The binder covered a patch of an EthD family reductase from a Chloroflexota bacterium, where a helical surface adjoins β-strands and a short loop. The binder was a nanobody (VHH), numbered here sequentially along its chain rather than by an antibody scheme.

Target sequence: MVKLIVLLRTGARPPQYEEGYNHFLMLLEKLPGIRKKAVNSVYSGPGGLMPYRTVIEVYFDDRAALEAALTSEAGVEAGNALFNFAGPDAITLFADVMEEAFDGPDAAAPLD

Starting nanobody: EVQLVESGGGLVQAGGSLRLSCVASGITLSNRQLAWYRQPPGNERDWVATITEKFTFYADSVKGRFTVSRDNAKNTLYLQMNSLEPEDTATYYCWDRLNRIWGQGTLVTVSS

Predicted structure:
Amino acid sequence: MVKLIVLLRTGARPPQYEEGYNHFLMLLEKLPGIRKKAVNSVYSGPGGLMPYRTVIEVYFDDRAALEAALTSEAGVEAGNALFNFAGPDAITLFADVMEEAFDGPDAAAPLD
Amino acid sequence: EVQLVESGGGLVQAGGSLRLSCVASGITLSNRQLAWYRQPPGNERDWVATITEKFTFYADSVKGRFTVSRDNAKNTLYLQMNSLEPEDTATYYCWDRLNRIWGQGTLVTVSS
Repeated sequence: MVKLIVLLRTGARPPQYEEGYNHFLMLLEKLPGIRKKAVNSVYSGPGGLMPYRTVIEVYFDDRAALEAALTSEAGVEAGNALFNFAGPDAITLFADVMEEAFDGPDAAAPLD
Repeated sequence: EVQLVESGGGLVQAGGSLRLSCVASGITLSNRQLAWYRQPPGNERDWVATITEKFTFYADSVKGRFTVSRDNAKNTLYLQMNSLEPEDTATYYCWDRLNRIWGQGTLVTVSS
């Protein structure tokens, strides 16, 4: 599993920014092969430092699926929207995901 | 010392072409997220194009006319500008997001 990570800076967000941001989030849902989208609102950091207020994560099965999504018409549209509203300091990263699941109480609960 | 130096600007007639260069020193441009921005006279700096490790993105106003590329051997970012219009008149800046460094800019003037 792999993911796209988008880091959006802390700072003023006028109505134009919020409009572009919401449009970008809607475009991400149209990506072919998307498995999961997570929108993280940062609430704290060490010493009160929060250089990025929003972290967006988008999951795909593998690097080929991520590449196909980003070169698709929907992916090009999403990237164009991102760079248009987010300004020069937005960061995009691509990561391999190594995931471990730990036992959840509901998974172990007896069925009635 | 990290520097980005743009060149290739000048006066060109509408319908003409120019190729801008951005040469880096003190850093390697390979596999970086790099961008072109432009500032029309009396206006704010606008996003033009972004190149990542594998992908390119363009503002709607330049899509199909401009091409961003990178030459790793020369440590140089390029912007090929075709079918130039008077509205493309601006100072063009390259941007390295990782180091948060702007170039000095190169002026492009498109006359009718």

All structures were computer models, and every effect on binding was predicted from them rather than measured. At each step a script edited the best design so far, called the parent.

## Step 1: Q33S+Y58R

Q33S+Y58R was predicted to impair binding severely. In the parent, Gln33 of CDR1 lay against target Phe83 and hydrogen-bonded to target Thr92, while the backbone of Tyr58 in CDR2 bonded to target Asn80. The variant could not be placed reliably. Serine may have been too short to replace glutamine, but the two edits were not separated.

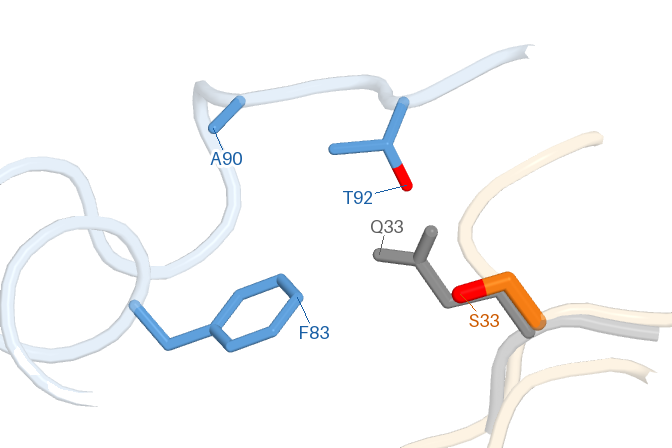
Q33S beside target Phe83, Ala90 and Thr92, with the old side chain gray, the new one orange and target residues blue. The close-ups each come from a single predicted structure, whose polar contacts are dashed; the description keeps to bonds found in a majority of the models.

## Step 2: N99L

N99L came out far behind in the prediction. Asn99, in CDR3, had no lasting contact with the target, yet the leucine variant found no dependable binding position. The contacts did not explain this, although asparagine often favors turns and may have supported the loop's shape.

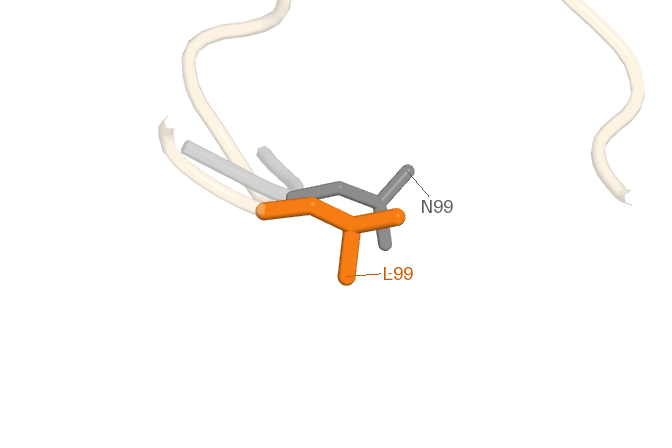
N99L, with no target residue near enough to draw.

## Step 3: L98A

L98A left predicted binding essentially unchanged. Neither leucine nor alanine at this CDR3 position engaged the target consistently, so the larger side chain appeared dispensable. The edit was not kept.

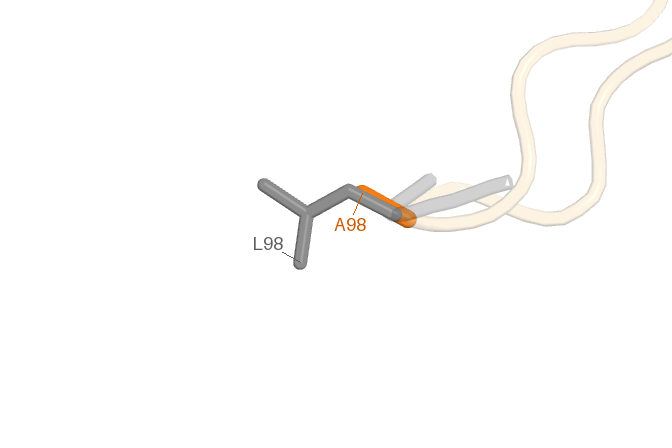
L98A, with no target residue in close range.

## Step 4: K54I

The K54I variant was expected to be a much weaker binder. Lys54 in CDR2 had formed a salt bridge with Glu67 on a target helix. Isoleucine cannot pair with a carboxylate, and the loss of that pairing was a plausible reason why the modelled complex became uncertain.

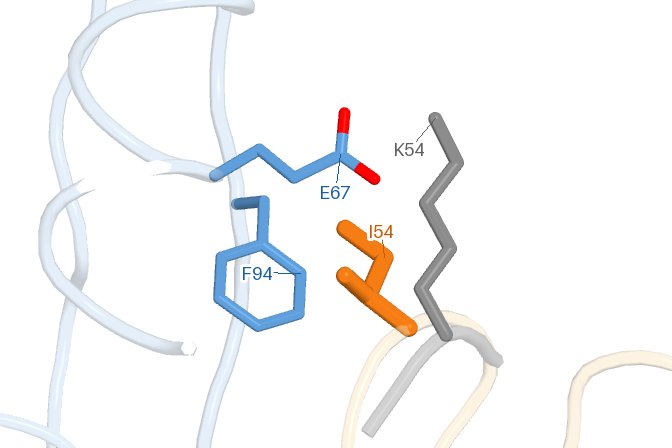
K54I overlaid on the parent's pose, with target Glu67 and Phe94.

## Step 5: Q33H+R97L

Q33H+R97L fell far behind the parent in the prediction. It replaced both Gln33, the partner of target Phe83 and Thr92, and Arg97 of CDR3, which rested against target Ile91. No trustworthy complex emerged. A rigid histidine ring might not reproduce glutamine's hydrogen bond, but either edit could have been responsible.

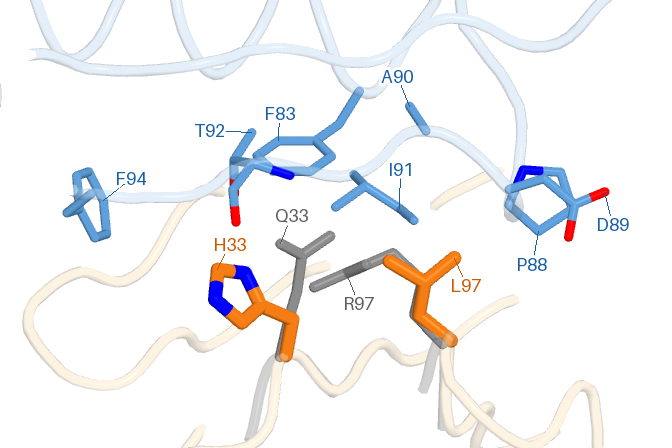
Q33H+R97L overlaid on the parent's pose, near target Phe83, Ile91 and Thr92.

## Step 6: R97V+R100W

R97V+R100W was predicted to weaken binding greatly. In the parent's CDR3, Arg97 met target Ile91, and Arg100 sat near the like charge of target Arg9. Removing that apparent repulsion might have seemed helpful, but with two hydrophobic residues replacing the arginines, the nanobody's placement was unresolved. The cost could not be assigned to either edit.

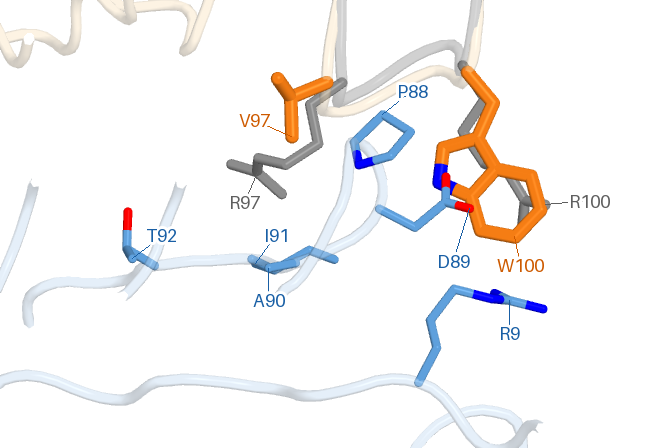
R97V+R100W overlaid on the parent's pose, with target Arg9 and the stretch from Pro88 to Thr92.

## Step 7: F57L

With F57L, the nanobody was expected to bind far more weakly. Phe57 in CDR2 had covered target Gly79 and Phe83, and the variant lacked a reliable binding mode. Glycine leaves a flat opening on a helix, which an aromatic ring probably filled better than branched leucine could.

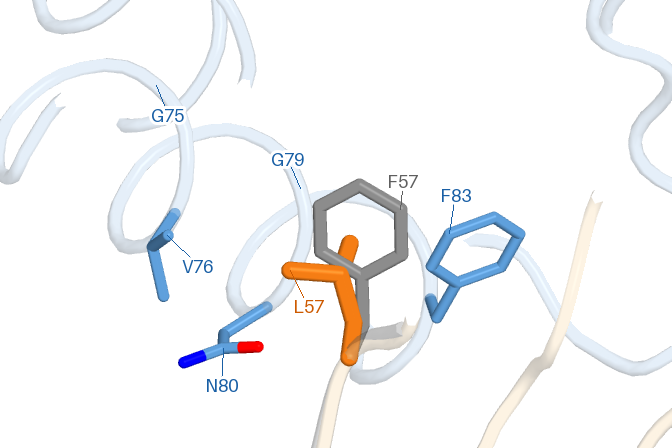
F57L overlaid on the parent's pose, near target Val76, Gly79, Asn80 and Phe83.

## Step 8: T50I

T50I was predicted to impair binding sharply. Thr50 of CDR2 was one of several nanobody residues surrounding target Phe83, and with isoleucine the complex could not be modelled with confidence. Although a hydrophobic group should suit a phenyl ring, isoleucine's particular shape may have fitted poorly here.

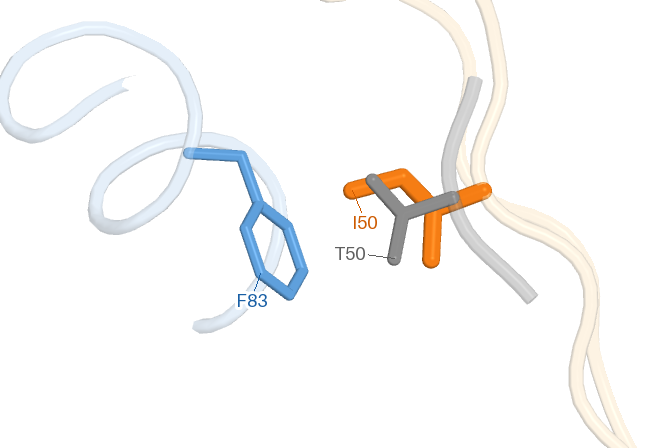
T50I next to target Phe83.

## Step 9: Q33T+W95V

Q33T+W95V came out a long way behind in the prediction, and its placement was uncertain. Besides shortening Gln33, it removed Trp95 of CDR3, which had lain against target Pro88 and hydrogen-bonded to its backbone. Valine offers neither a ring face nor a side-chain donor. All three variants lacking Gln33 had now fared badly, though each carried a second edit.

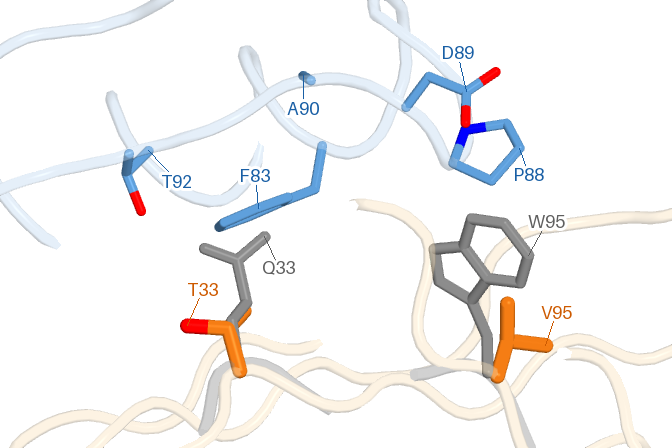
Q33T+W95V overlaid on the parent's pose, near target Phe83, Pro88 and Thr92.

## Step 10: R97H

R97H was predicted to improve binding greatly and became the parent. Arg97 had contacted only target Ile91, whereas histidine nestled against Pro88, Ala90 and Ile91. A compact, largely uncharged residue probably suited this nonpolar stretch better.

Elsewhere, nanobody Gln33 gained a hydrogen bond to the backbone of target Thr92, Phe55 reached target Leu66, and Arg100 settled against target Arg9. Target Pro88 lost its hydrogen bond from Trp95 and its contact with framework Trp102.

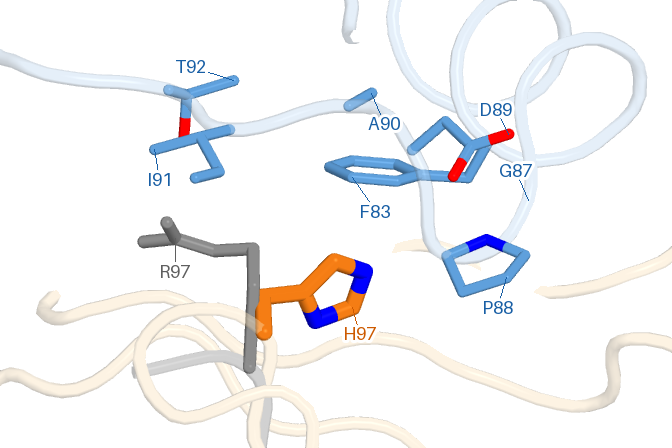
R97H among target Phe83, Pro88, Ala90 and Ile91.

## Step 11: F55G+Y58H

The F55G+Y58H variant was expected to be a far weaker binder. Phe55 in CDR2 had spanned target Leu66, Glu67, Leu70, Thr71 and Phe94, and without it and Tyr58 no convincing complex formed. Histidine could in principle preserve the backbone bond from position 58 to target Asn80, so the missing phenyl ring was the likelier, though unproven, cause.

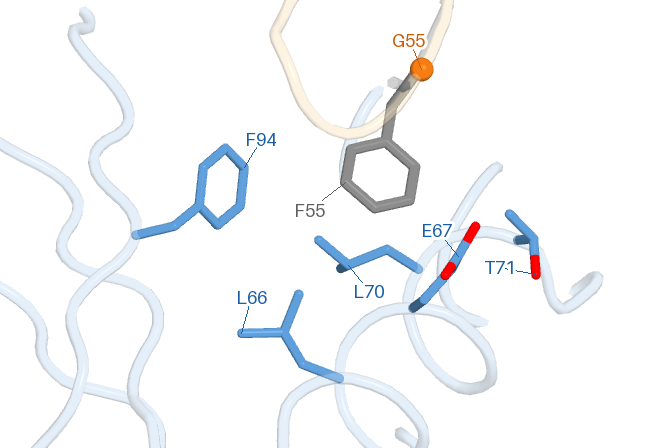
F55G overlaid on the parent's pose, with target Leu66, Glu67, Leu70, Thr71 and Phe94.

## Step 12: T28S+L29V

T28S+L29V came out ahead in the prediction, and both edits were carried forward. Neither CDR1 position held a persistent target contact before or after, but nanobody Trp95 regained its hydrogen bond to the backbone of target Pro88. The smaller side chains may have acted indirectly through loop shape, and their individual contributions were unknown.

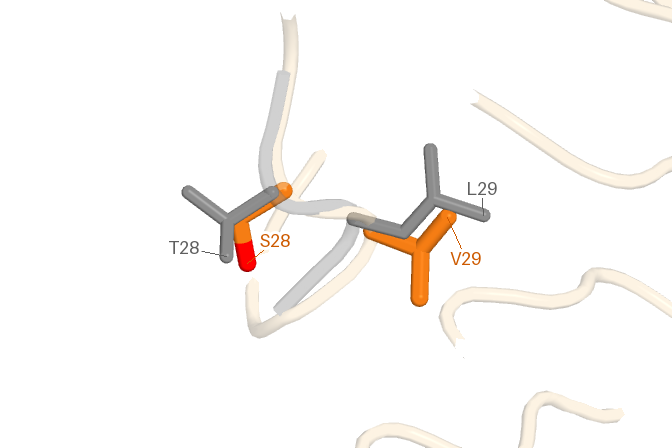
T28S+L29V, with no target residue close enough to show.

## Step 13: N31G

N31G made no appreciable difference to predicted binding and was not retained. This CDR1 position made no regular contact with the target as either asparagine or glycine, consistent with a side chain that contributed little.

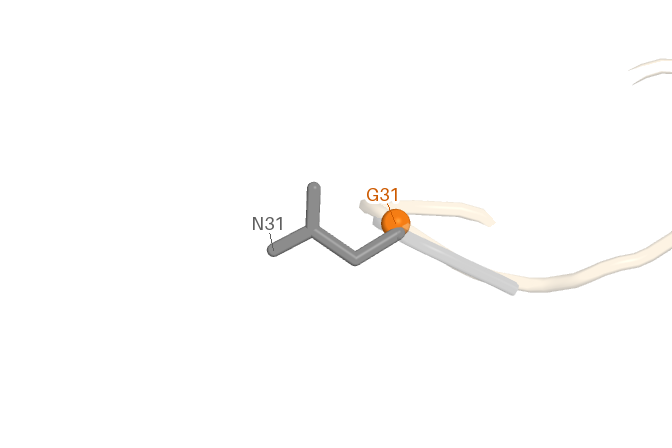
N31G, with no target residue nearby to draw.

## Step 14: H97A

H97A was predicted to improve binding and gave the next parent. By this stage, His97 had kept only its contact with target Pro88. Alanine merely grazed target Ile91, and the hydrogen bond from nanobody Trp95 disappeared again, so added contacts did not account for the gain. The progression from arginine to histidine to alanine suggested that less bulk here let the surrounding interface fit better.

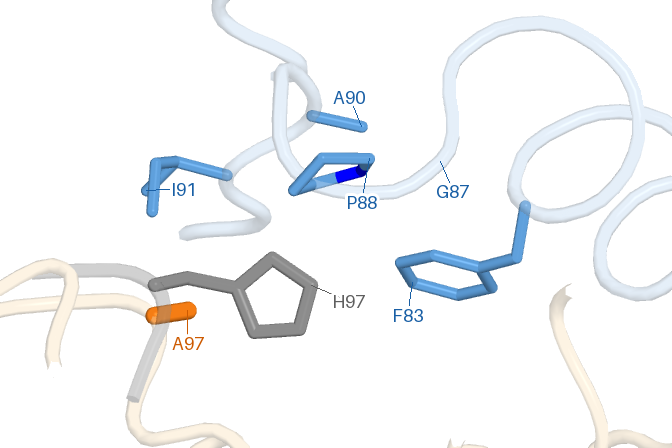
H97A near target Pro88, Ala90 and Ile91.

## Step 15: W95F

W95F came out level with the parent in the prediction, and tryptophan stayed. Phenylalanine preserved the contact with target Pro88, which nanobody Trp102 also rejoined. An aromatic face against the proline therefore seemed sufficient, without the hydrogen-bond donor of the indole.

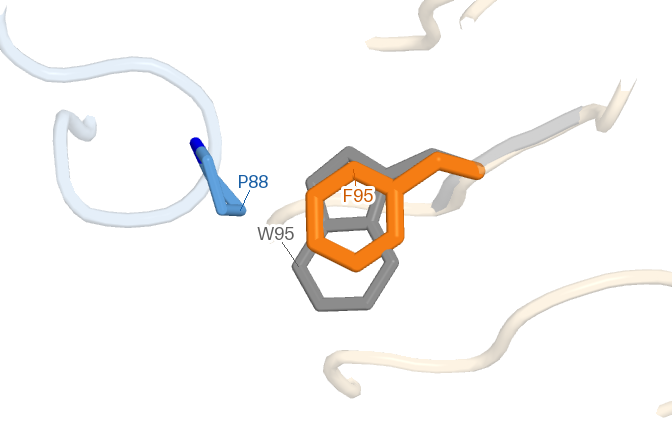
W95F against target Pro88.

## Step 16: F55L

The F55L variant was expected to be a weaker binder. Leucine still touched target Leu70 and Thr71, but lost Leu66, Glu67 and Phe94. Hydrophobicity alone was apparently not enough, since the broader ring had bridged the helix and the neighboring strand.

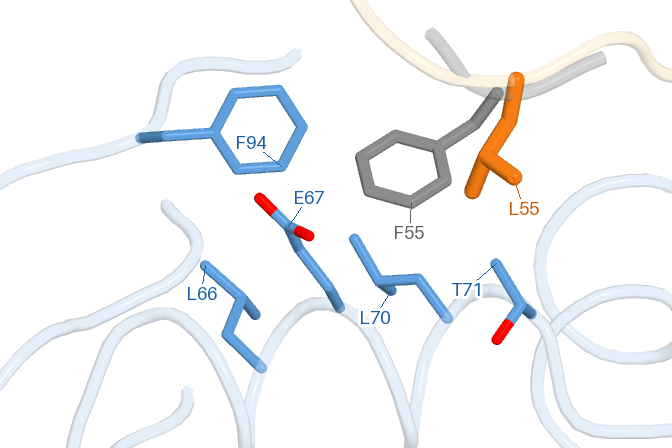
F55L with target Leu66, Glu67, Leu70, Thr71 and Phe94.

## Step 17: T52V

T52V came out ahead in the prediction and was adopted. Thr52 in CDR2 had only brushed target Phe83, Thr92 and Phe94. Valine made firm contact with Phe94, as did the adjacent nanobody residue Glu53. Exchanging a hydroxyl for a methyl group preserved the shape while probably giving the target's ring a better nonpolar partner.

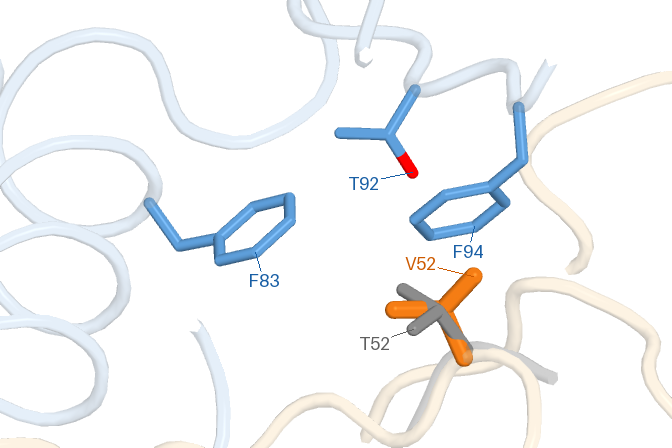
T52V among target Phe83, Thr92 and Phe94.

## Step 18: T50L+L98V

T50L+L98V was predicted to leave binding about the same, and neither edit was kept. Leu50 maintained the contact with target Phe83, although nanobody Gln33 lost its own, and Val98 gave up the faint contact between Leu98 and target Ile91. The contrast with T50I might have reflected leucine's different branching, but the parent had also changed and a second edit was present.

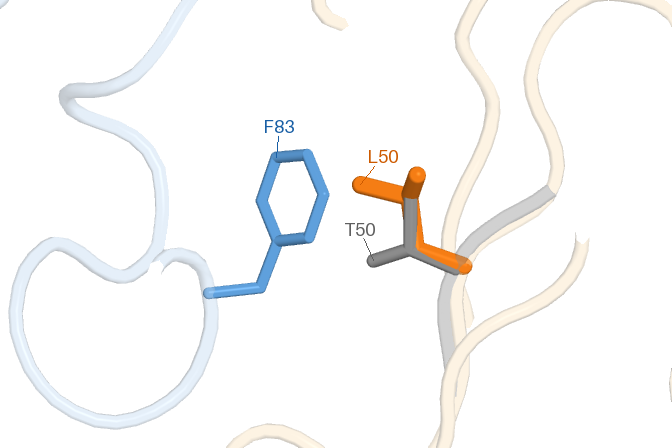
T50L beside target Phe83.

## Step 19: F55M+R100F

F55M+R100F was predicted to impair binding and was discarded. Met55 retained target Leu70, Thr71 and Phe94 but lost Glu67. Arg100, despite lying against the like-charged target Arg9, had formed a salt bridge with target Asp89 and a hydrogen bond to the backbone of Pro88. Phe100 contacted target Arg9 and Ile91 but could supply neither polar interaction. Either edit could have contributed to the decline.

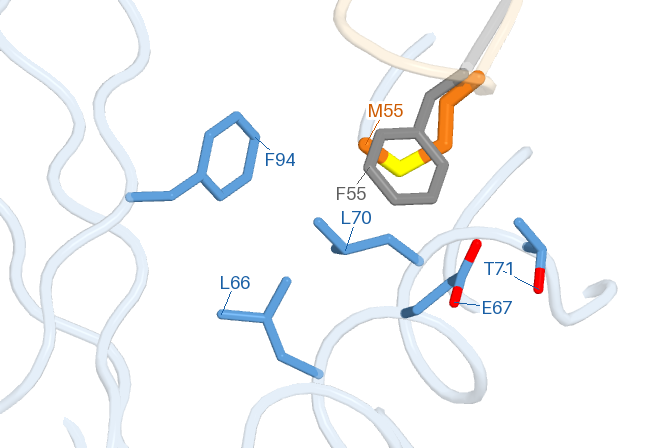
F55M with target Leu66, Glu67, Leu70, Thr71 and Phe94.

## The final design and the target's preferences

The best design, from step 17, differed from the start by T28S+L29V+T52V+R97A. It was expected to be a much stronger binder, and its interface was modelled with confidence.

Final nanobody: EVQLVESGGGLVQAGGSLRLSCVASGISVSNRQLAWYRQPPGNERDWVATIVEKFTFYADSVKGRFTVSRDNAKNTLYLQMNSLEPEDTATYYCWDALNRIWGQGTLVTVSS

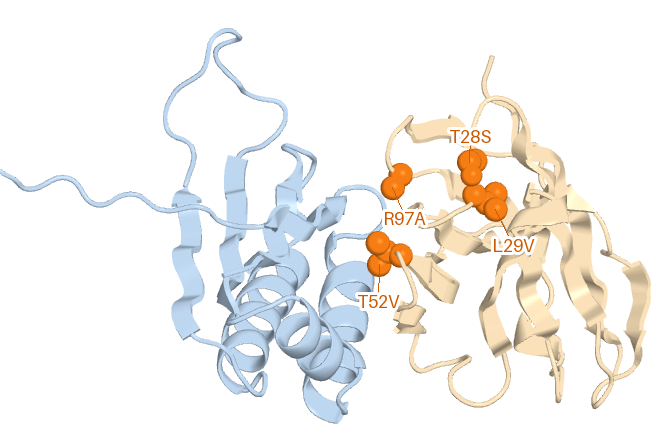
The final complex, with the target pale blue, the nanobody pale orange and side chains that differ from the start as orange spheres.

On the target's helices, the predictions favored aromatic rings: nanobody Phe55 across target Glu67, Leu70 and Thr71 to the strand residue Phe94, and Phe57 over target Val76, Gly79, Asn80 and Phe83. Framework Trp47, never edited, also covered target Asn80, Phe83 and Asn84. Target Glu67 was best matched by a positive partner, Lys54, and Phe94 by a small nonpolar one, Val52.

Along the target's loop and strand, the predictions favored a small residue at nanobody position 97 and tryptophan or phenylalanine at 95, facing target Pro88 alongside framework Tyr37. They also supported keeping Gln33 for hydrogen bonds to target Ala90 and Thr92, and Arg100 for target Asp89, although both were replaced only in paired edits.

The predictions argued against leucine at nanobody positions 55, 57 or 99, isoleucine at 50 or 54, and arginine at 97. Positions 31 and 98 tolerated smaller residues, whereas the results at 28, 29 and 99 showed that positions without direct target contacts could still shift predicted binding.